# Reading an antibody interface with the ribonuclease P protein

The target is the protein component of ribonuclease P from Buchnera aphidicola: MIFENSNSLVKNTFSLQKKKKIINLVEFDYVFQQPKIVKNLYFTLFSRKNFLNYSRLGILVNKKNIKYAYCRNYIKRIIKEKFRIYQHQLLFLDFIIVVKKIIVFKKKKFIKNLEELWFFSYNFLLD

The starting binder is an antibody Fv: VH: QVQLQQPGAELVKPGASVKLSCKASGYTFTKYLMHWVKQRPGHGLEWIGEIDIKFDETNYNEKIQKKATLTADKSSSTAFMQLSSLTSEDSAVYYCARDDREGPLLVWGAGTTVTVSS VL: DILLTQSPAILSVSPGERVSFSCRASQSIYRQLHWYQQRTNGSPRLLIKYATQLQSGIPSRFSGSGSGTDFTLSINSVESEDIANYYCQQDFDSPLTFGSGTKLEIK

Predicted structure:
Amino acid sequence: MIFENSNSLVKNTFSLQKKKKIINLVEFDYVFQQPKIVKNLYFTLFSRKNFLNYSRLGILVNKKNIKYAYCRNYIKRIIKEKFRIYQHQLLFLDFIIVVKKIIVFKKKKFIKNLEELWFFSYNFLLD
Amino acid sequence: QVQLQQPGAELVKPGASVKLSCKASGYTFTKYLMHWVKQRPGHGLEWIGEIDIKFDETNYNEKIQKKATLTADKSSSTAFMQLSSLTSEDSAVYYCARDDREGPLLVWGAGTTVTVSS
Amino acid sequence: DILLTQSPAILSVSPGERVSFSCRASQSIYRQLHWYQQRTNGSPRLLIKYATQLQSGIPSRFSGSGSGTDFTLSINSVESEDIANYYCQQDFDSPLTFGSGTKLEIK
Repeated sequence: MIFENSNSLVKNTFSLQKKKKIINLVEFDYVFQQPKIVKNLYFTLFSRKNFLNYSRLGILVNKKNIKYAYCRNYIKRIIKEKFRIYQHQLLFLDFIIVVKKIIVFKKKKFIKNLEELWFFSYNFLLD
Repeated sequence: QVQLQQPGAELVKPGASVKLSCKASGYTFTKYLMHWVKQRPGHGLEWIGEIDIKFDETNYNEKIQKKATLTADKSSSTAFMQLSSLTSEDSAVYYCARDDREGPLLVWGAGTTVTVSS
Repeated sequence: DILLTQSPAILSVSPGERVSFSCRASQSIYRQLHWYQQRTNGSPRLLIKYATQLQSGIPSRFSGSGSGTDFTLSINSVESEDIANYYCQQDFDSPLTFGSGTKLEIK
């Protein structure tokens, strides 16, 4: 049957599904109990192996670090988009990204720091 | 050998500026953040800030307003901290320290003792 | 800023005794708490990372415990070389902060 079209499969391959988001306290606590940690100027990335066949992402943006809600939402959107692009290269891990204080936001620098973090994390996990 | 070399002492007058150096060796200078920490007698350790060498970006402790400016020279693998408008409260030992990328401040310099005296 | 409160300020013990150093955080920092030793005229030296992990090259008489807000560094049998100041430090959130320190003295 041709009902299972390639368009639906492509969407599932590249979209960040709701189940891949860490949003409740129990899921956050799971990672924070025994994380592997990688950090740079903009972020701290916590990761922990899960028993799922996909990776999950949680994002923490403290109000005291990023004052305006629209800025926090914009930052979260950038992080989710980059995770979505890289999600198929990740081992089956839960990730929590803590966004540090940013005095001057520049999108290109923010993205470069985020990509460096994923690259370092990926190489670390291959060990 | 991963090492951070700092000069031992600086004697300076109130109101002047001083530029402290921290020469790194034994690792790829641009792969790690460099941190600076102040220690006054009786006041413990106080984080001043950090510099991302690769991206030439800084993050400062807001409590230490306008006192310090962090820079780095990639060609000499040297990080710098300039302290301006010195007062007696700036008399302290100043350490540079490299983080571990995975955690805490692992590699420390021997520290530079800054004495502000008229 | 995350405040780290260390107690007591001074510990005086005899050689061979067990000692414990306390560090309390003003909010949960999970396990993002590290312990440093600083001898007179020396630089800080990392002892324990992430609350419980002994740093490579540090004697096994040192150990760490705790998570959340309450943390403890222990030396199970104090030696004369352990005379130093001990600091806790958090890197969960910026700015990085240190405790005020505990001085260990040998009687």

The site includes a strand carrying I37, K39 and N40, followed by loop residues L41 and Y42. One helical region presents D29, F32 and Q33, another presents K109, K112, N113, E116 and F120, and loops add K64, K100 and K101.

Binder residues are marked VH or VL, and unmarked residues belong to the target. Numbering is sequential along each chain. All structures and binding changes here are computed, with nothing measured at the bench. Each trial is compared with the parent sequence, meaning the best design so far.

## Trial 1: VH D99→S

Variant VH D99→S behaves as a severely compromised binder in the prediction. The aspartate, in CDR-H3, only grazes K39, yet with serine the antibody cannot be placed reliably on the target. So faint a contact does not explain the loss, though the acid may support the loop's shape or complement the nearby positive charge.

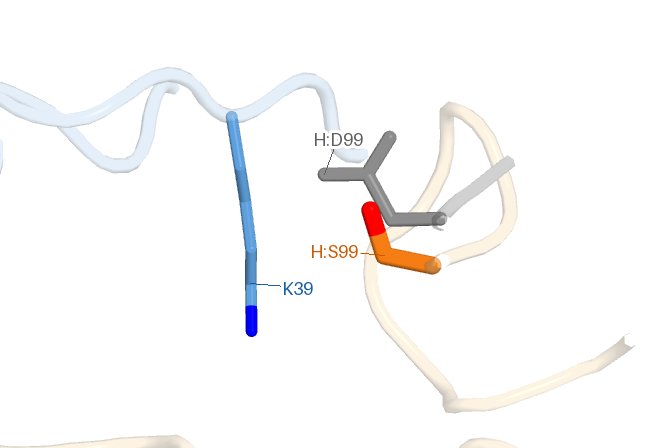
VH D99→S beside target K39, with the old side chain gray, the new one orange and target residues blue. Throughout, dashed lines are the polar contacts of just the one model drawn; a bond that most other predictions lack is treated as absent in the text.

## Trial 2: VL D93→Q

The predicted grip of the VL D93→Q variant loosens. This CDR-L3 aspartate hydrogen-bonds to N65, whereas glutamine bonds to N62 and rests against K64. The new contacts may be poor compensation for giving up a negative charge near a lysine. The starting design remains the parent sequence.

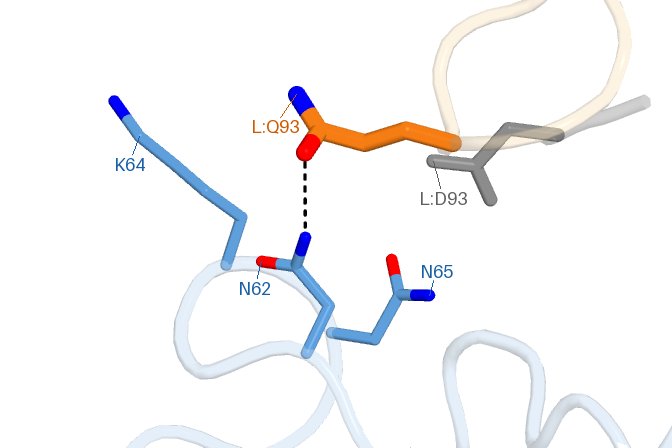
VL D93→Q with target N62, K64 and N65.

## Trial 3: VH E57→D + VH T58→A + VL D91→N + VL L96→I

This variant is expected to gain affinity, and it becomes the parent sequence. The shorter VH D57 keeps the salt bridge to K109 and the packing on L41, but lets go of Y42. Neutral VL N91 gives up a salt bridge to K39, while VH A58 and VL I96 only brush L41 and K39, respectively.

Elsewhere, VH E50 gains a salt bridge to K100, VH N59 meets L41 and VH E62 settles against K101, although the VH G103 backbone loses its hydrogen bond to K39. Better seating of VH may explain the gain, but no single replacement can take the credit.

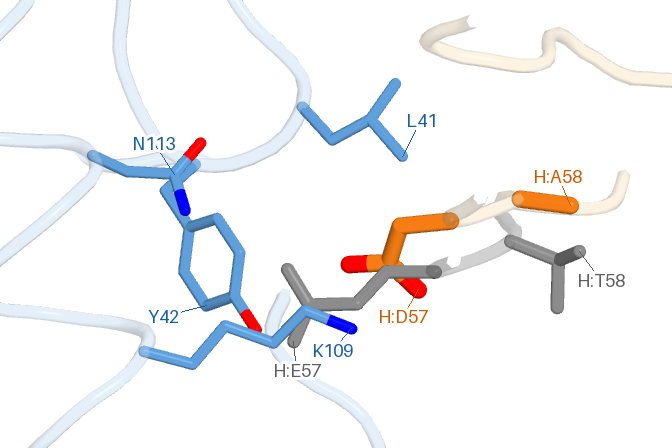
VH E57→D + VH T58→A with target L41, Y42, K109 and N113.

## Trial 4: VH D52→S + VH D56→F

The VH D52→S + VH D56→F form grips the target more tightly in the model, and both replacements carry forward. VH S52 lies against L41 as the aspartate did, and VH position 56 makes no lasting contact before or after. A neutral serine may be easier to bury beside leucine than a carboxylate, though the pair is not tested separately.

Contacts also form between VH L33 and N40, VL Y30 and D29, and the VL N91 backbone and K39. Meanwhile, K39 loses a salt bridge with VH D99 and a hydrogen bond from VH R101.

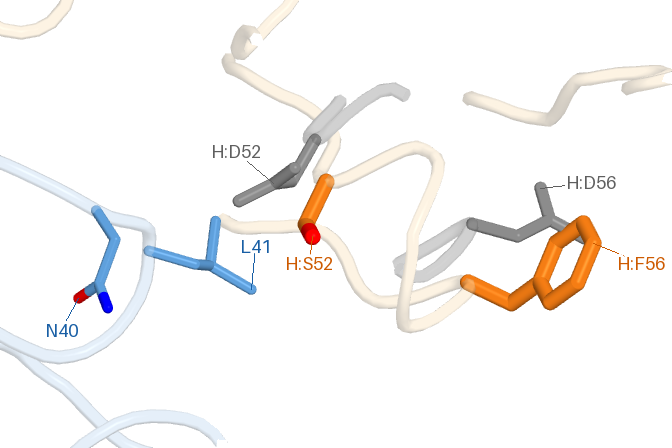
VH D52→S + VH D56→F with target N40 and L41.

## Trial 5: VH F55→Q + VL Y30→N + VL N91→W + VL S94→A

This combination is modelled as a much poorer binder. VH F55 spreads across K112, N113 and E116, whereas glutamine offers just a hydrogen bond to N113. VL N30 keeps F32 but loses the tyrosine's hold on D29 and Q33.

VL W91 preserves the backbone bond to K39 and adds packing, but VL A94 loses the backbone bond to K64, and VL F92 leaves F32. Stripping aromatic surface from both helical patches is a plausible cause, with the individual costs unresolved.

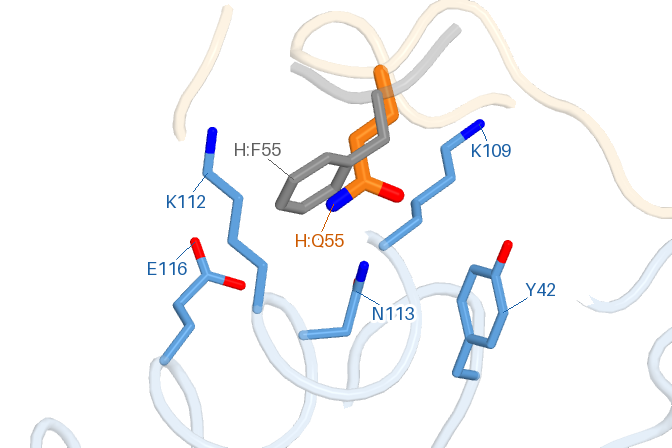
VH F55→Q with target Y42, K109, K112, N113 and E116.

## Trial 6: VH L33→T + VH K54→R

The computed grip of this variant loosens sharply. VH R54 keeps the lysine's salt bridge to E116, and VH D57 gains packing against Y42. However, VH T33 loses the leucine's contacts with N40 and L41. That makes the shorter, more polar threonine the likelier culprit, although a cost from arginine cannot be excluded.

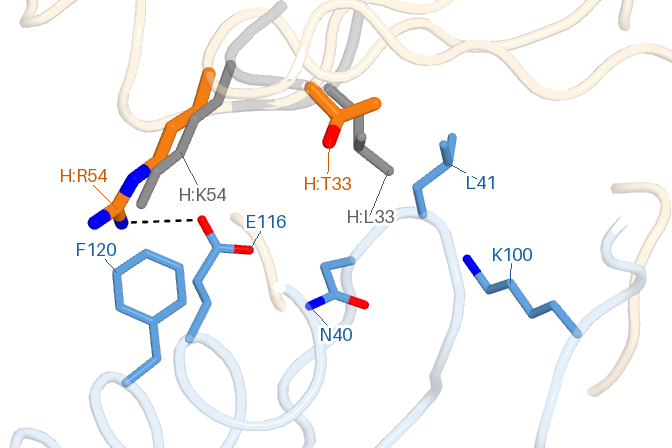
VH L33→T + VH K54→R with target N40, L41, K100, E116 and F120.

## Trial 7: VL Y30→N

On its own, VL Y30→N is predicted to lose affinity. The CDR-L1 tyrosine hydrogen-bonds to D29 and covers D29, F32 and Q33, while asparagine reaches only F32. The salt bridge from VH D57 to K109 also disappears.

A small amide apparently cannot stand in for the ring and its hydroxyl. The loss is milder than in trial 5, suggesting that the other replacements there add damage. The trial 4 design remains the parent sequence.

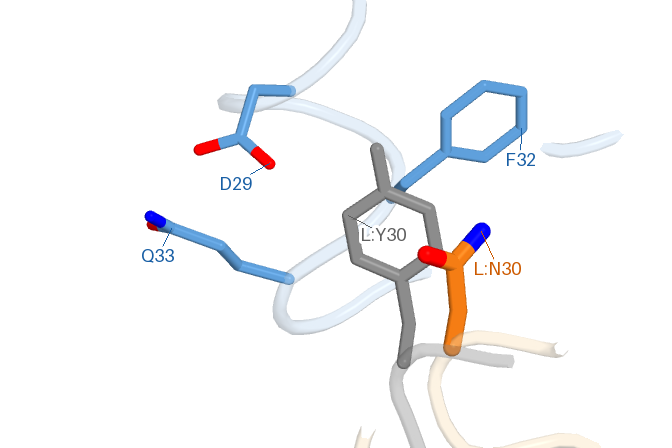
VL Y30→N with target D29, F32 and Q33.

## Trial 8: VH D57→S + VL Y30→F + VL F92→L + VL S94→T

This form is predicted to grip far less tightly. No dependable bound arrangement emerges, so only the old contacts can guide us. VH S57 lacks the charge that pairs with K109, and VL F30 lacks the hydroxyl that presumably bonds to D29. The other replacements alter VL F92, which leans on F32, and VL S94, whose backbone bonds to K64. Any of these could contribute.

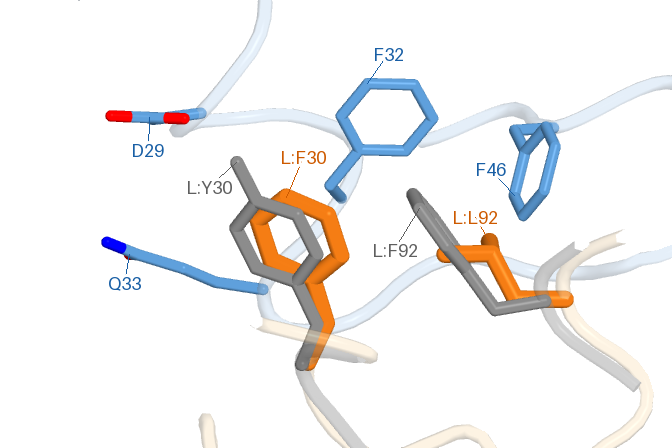
VL Y30→F + VL F92→L, laid onto the parent sequence's pose, with target D29, F32, Q33 and F46.

## Trial 9: VH P104→L

Variant VH P104→L behaves as an improved binder in the model and becomes the parent sequence. Neither residue has a persistent target contact, so the effect looks indirect. Removing proline's backbone constraint may let CDR-H3 settle differently. Elsewhere, VH F55 gains packing against K109, and VL Q32 against I37.

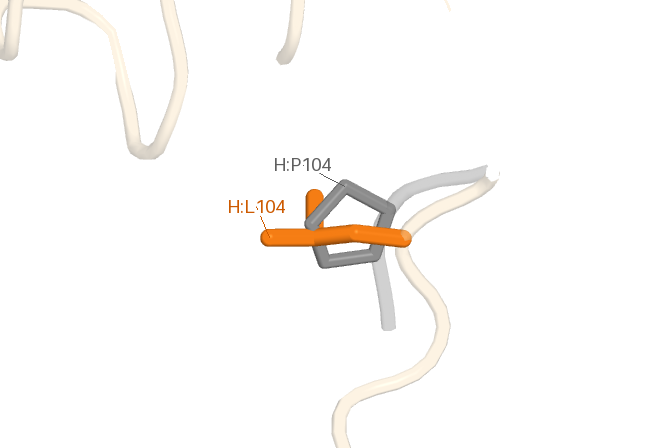
VH P104→L, with no target residue near enough to be drawn.

## Trial 10: VH S52→D + VH D57→E + VL Q32→M + VL F92→L

The modelled grip of this variant weakens greatly. Both VH replacements restore starting residues and keep their contacts, with VH D52 on L41 and VH E57 on L41, Y42 and K109. VL M32 holds I37 and adds F46, and VL D93 gains a hydrogen bond to N65.

However, VL L92 abandons F32 and F46 and merely skims V98, while VL Y30 loses its bond to D29 and its packing on Q33. Disruption of this aromatic patch may drive the loss. Trial 8 also contains VL F92→L, but neither trial isolates it.

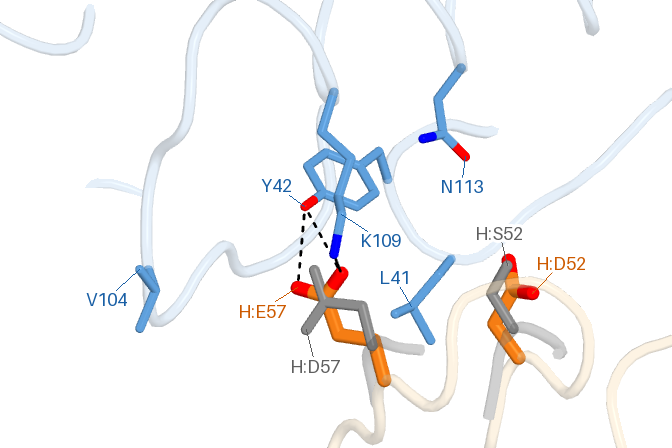
VH D57→E + VH S52→D with target L41, Y42, V104, K109 and N113.

## Trial 11: VH K31→E + VL R31→M + VL Q32→M + VL S94→D

This variant is expected to gain affinity, and all its replacements enter the parent sequence. VL D94 keeps the backbone bond to K64 while adding salt bridges to K39 and K100, packing against K100 and a hydrogen bond to T44. A carboxylate is a natural fit between those lysines. VL M32 extends the contact with I37 to P35 and F46, a nonpolar surface suited to methionine.

These gains seem to outweigh the apparent costs: VL M31 loses the arginine's hydrogen bond to the Q33 backbone, and VH E31 sits near the like-charged E116, whereas the lysine only grazed F120.

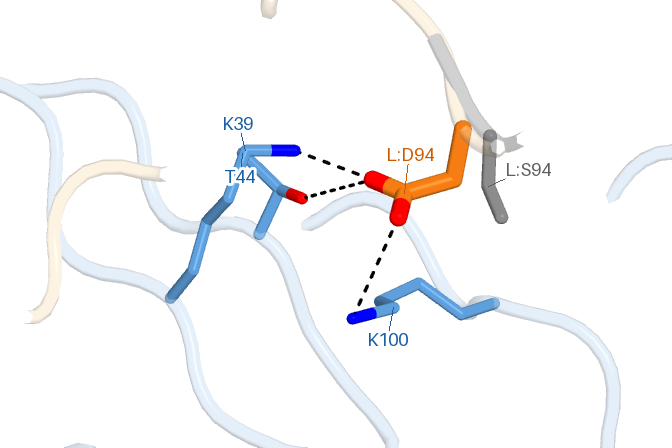
VL S94→D with target K39, T44 and K100.

## Trial 12: VH L33→F + VL D94→V

The VH L33→F + VL D94→V form holds the target far less tightly in the prediction, with no convincing docked position. Valine cannot reproduce the aspartate's salt bridges to K39 and K100 or its bond to T44. Phenylalanine may also crowd N40 and L41, where leucine fits. Either replacement could be responsible.

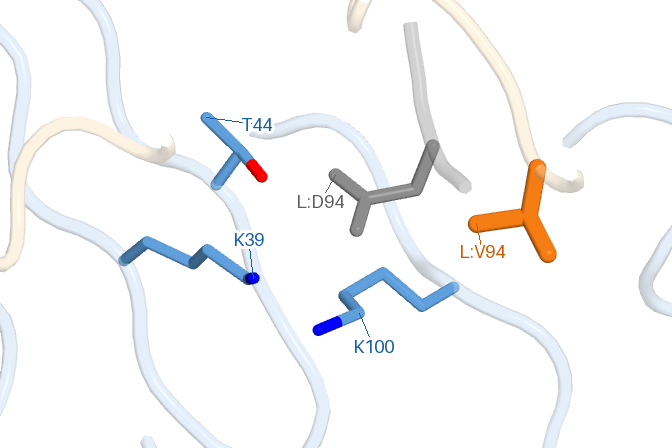
VL D94→V with target K39, T44 and K100.

## Trial 13: VH K54→H + VH N59→F + VH R101→W + VL Y50→W

This variant is computed to be a much weaker binder. VH H54 trades the E116 salt bridge for contact with F120, and VH F59 leaves L41 and the K101 backbone for K39 and N40. VH W101 lies against V38, F120 and L125, pairing its backbone with I37 where the arginine paired with K39. VL W50 moves from I37 to Q33, Q34 and P35.

The whole antibody shifts, and VH L33 loses N40 and L41. The bulky rings find new partners, apparently at the expense of the original fit.

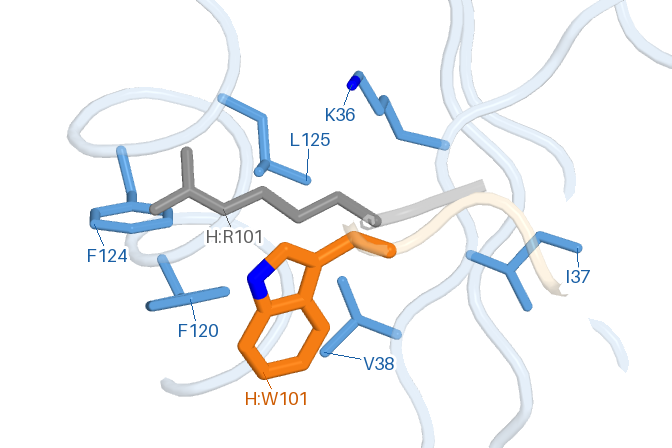
VH R101→W, with the old binder laid onto the new pose, beside target K36, I37, V38, F120, F124 and L125.

## Trial 14: VH F55→K + VH F56→E + VH R101→F + VL Y30→E

The predicted grip of this variant loosens drastically, and its placement is too uncertain to read new contacts. In the old arrangement, VH K55 would face K109 and K112, and VL E30 would face D29, so both could swap aromatic packing for repulsion. VH F56 has only a glancing contact with K109 to lose, while replacing VH R101 may disturb its contacts with F120 and the K39 backbone.

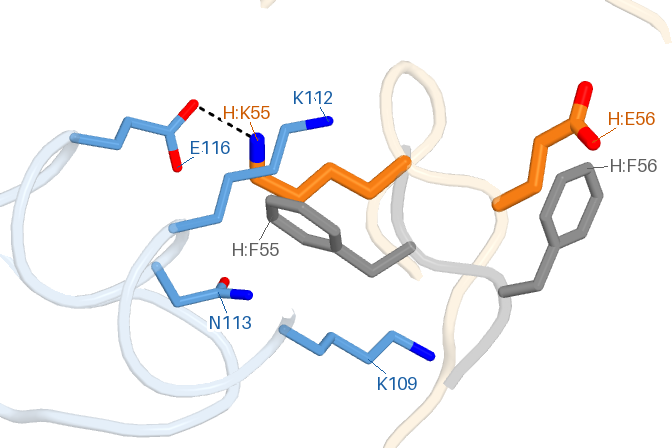
VH F55→K + VH F56→E with target K109, K112, N113 and E116.

## The resulting design

The best design comes from trial 11 and is predicted to bind far better than the start. It carries the replacements of trials 3, 4, 9 and 11: VH: QVQLQQPGAELVKPGASVKLSCKASGYTFTEYLMHWVKQRPGHGLEWIGEISIKFFDANYNEKIQKKATLTADKSSSTAFMQLSSLTSEDSAVYYCARDDREGLLLVWGAGTTVTVSS VL: DILLTQSPAILSVSPGERVSFSCRASQSIYMMLHWYQQRTNGSPRLLIKYATQLQSGIPSRFSGSGSGTDFTLSINSVESEDIANYYCQQNFDDPITFGSGTKLEIK

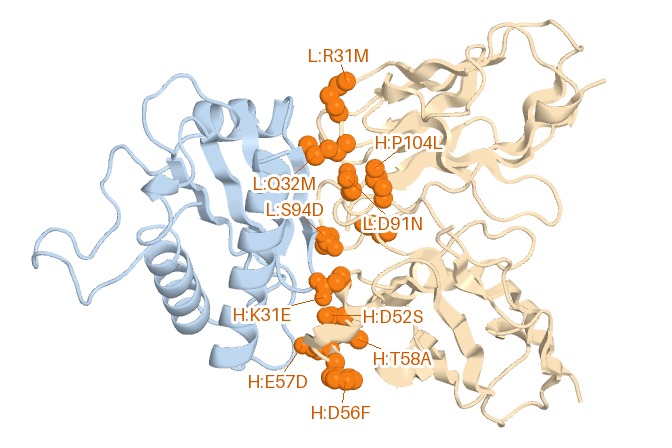
The final complex, with the target pale blue, the binder pale orange and side chains that differ from the start as orange spheres.

## What this target wants

The predictions favor acids facing the target's lysines: VL D94 at K39 and K100, VL D93 at K64, VH E50 at K100, VH D57 at K109 and VH E62 at K101. VH K54 supplies the opposite charge for E116.

They also favor aromatics on the helices, with VL Y30 and VL F92 around F32 and VH F55 along K109 to E116. Leucine at VH 33 and serine at VH 52 suit L41, VL M32 covers I37 and F46, and VH R101 pairs with the K39 backbone. Positions with little direct contact matter too, with aspartate preferred over serine at VH 99 and leucine over proline at VH 104.

The modelled results argue against removing the lysine-facing acids, shrinking the contacting aromatics or adding several bulky rings at once. Support is clearest for the individually tested VH D99, VH L104, VL Y30 and VL D93, while the rest is inferred from contacts and combined replacements.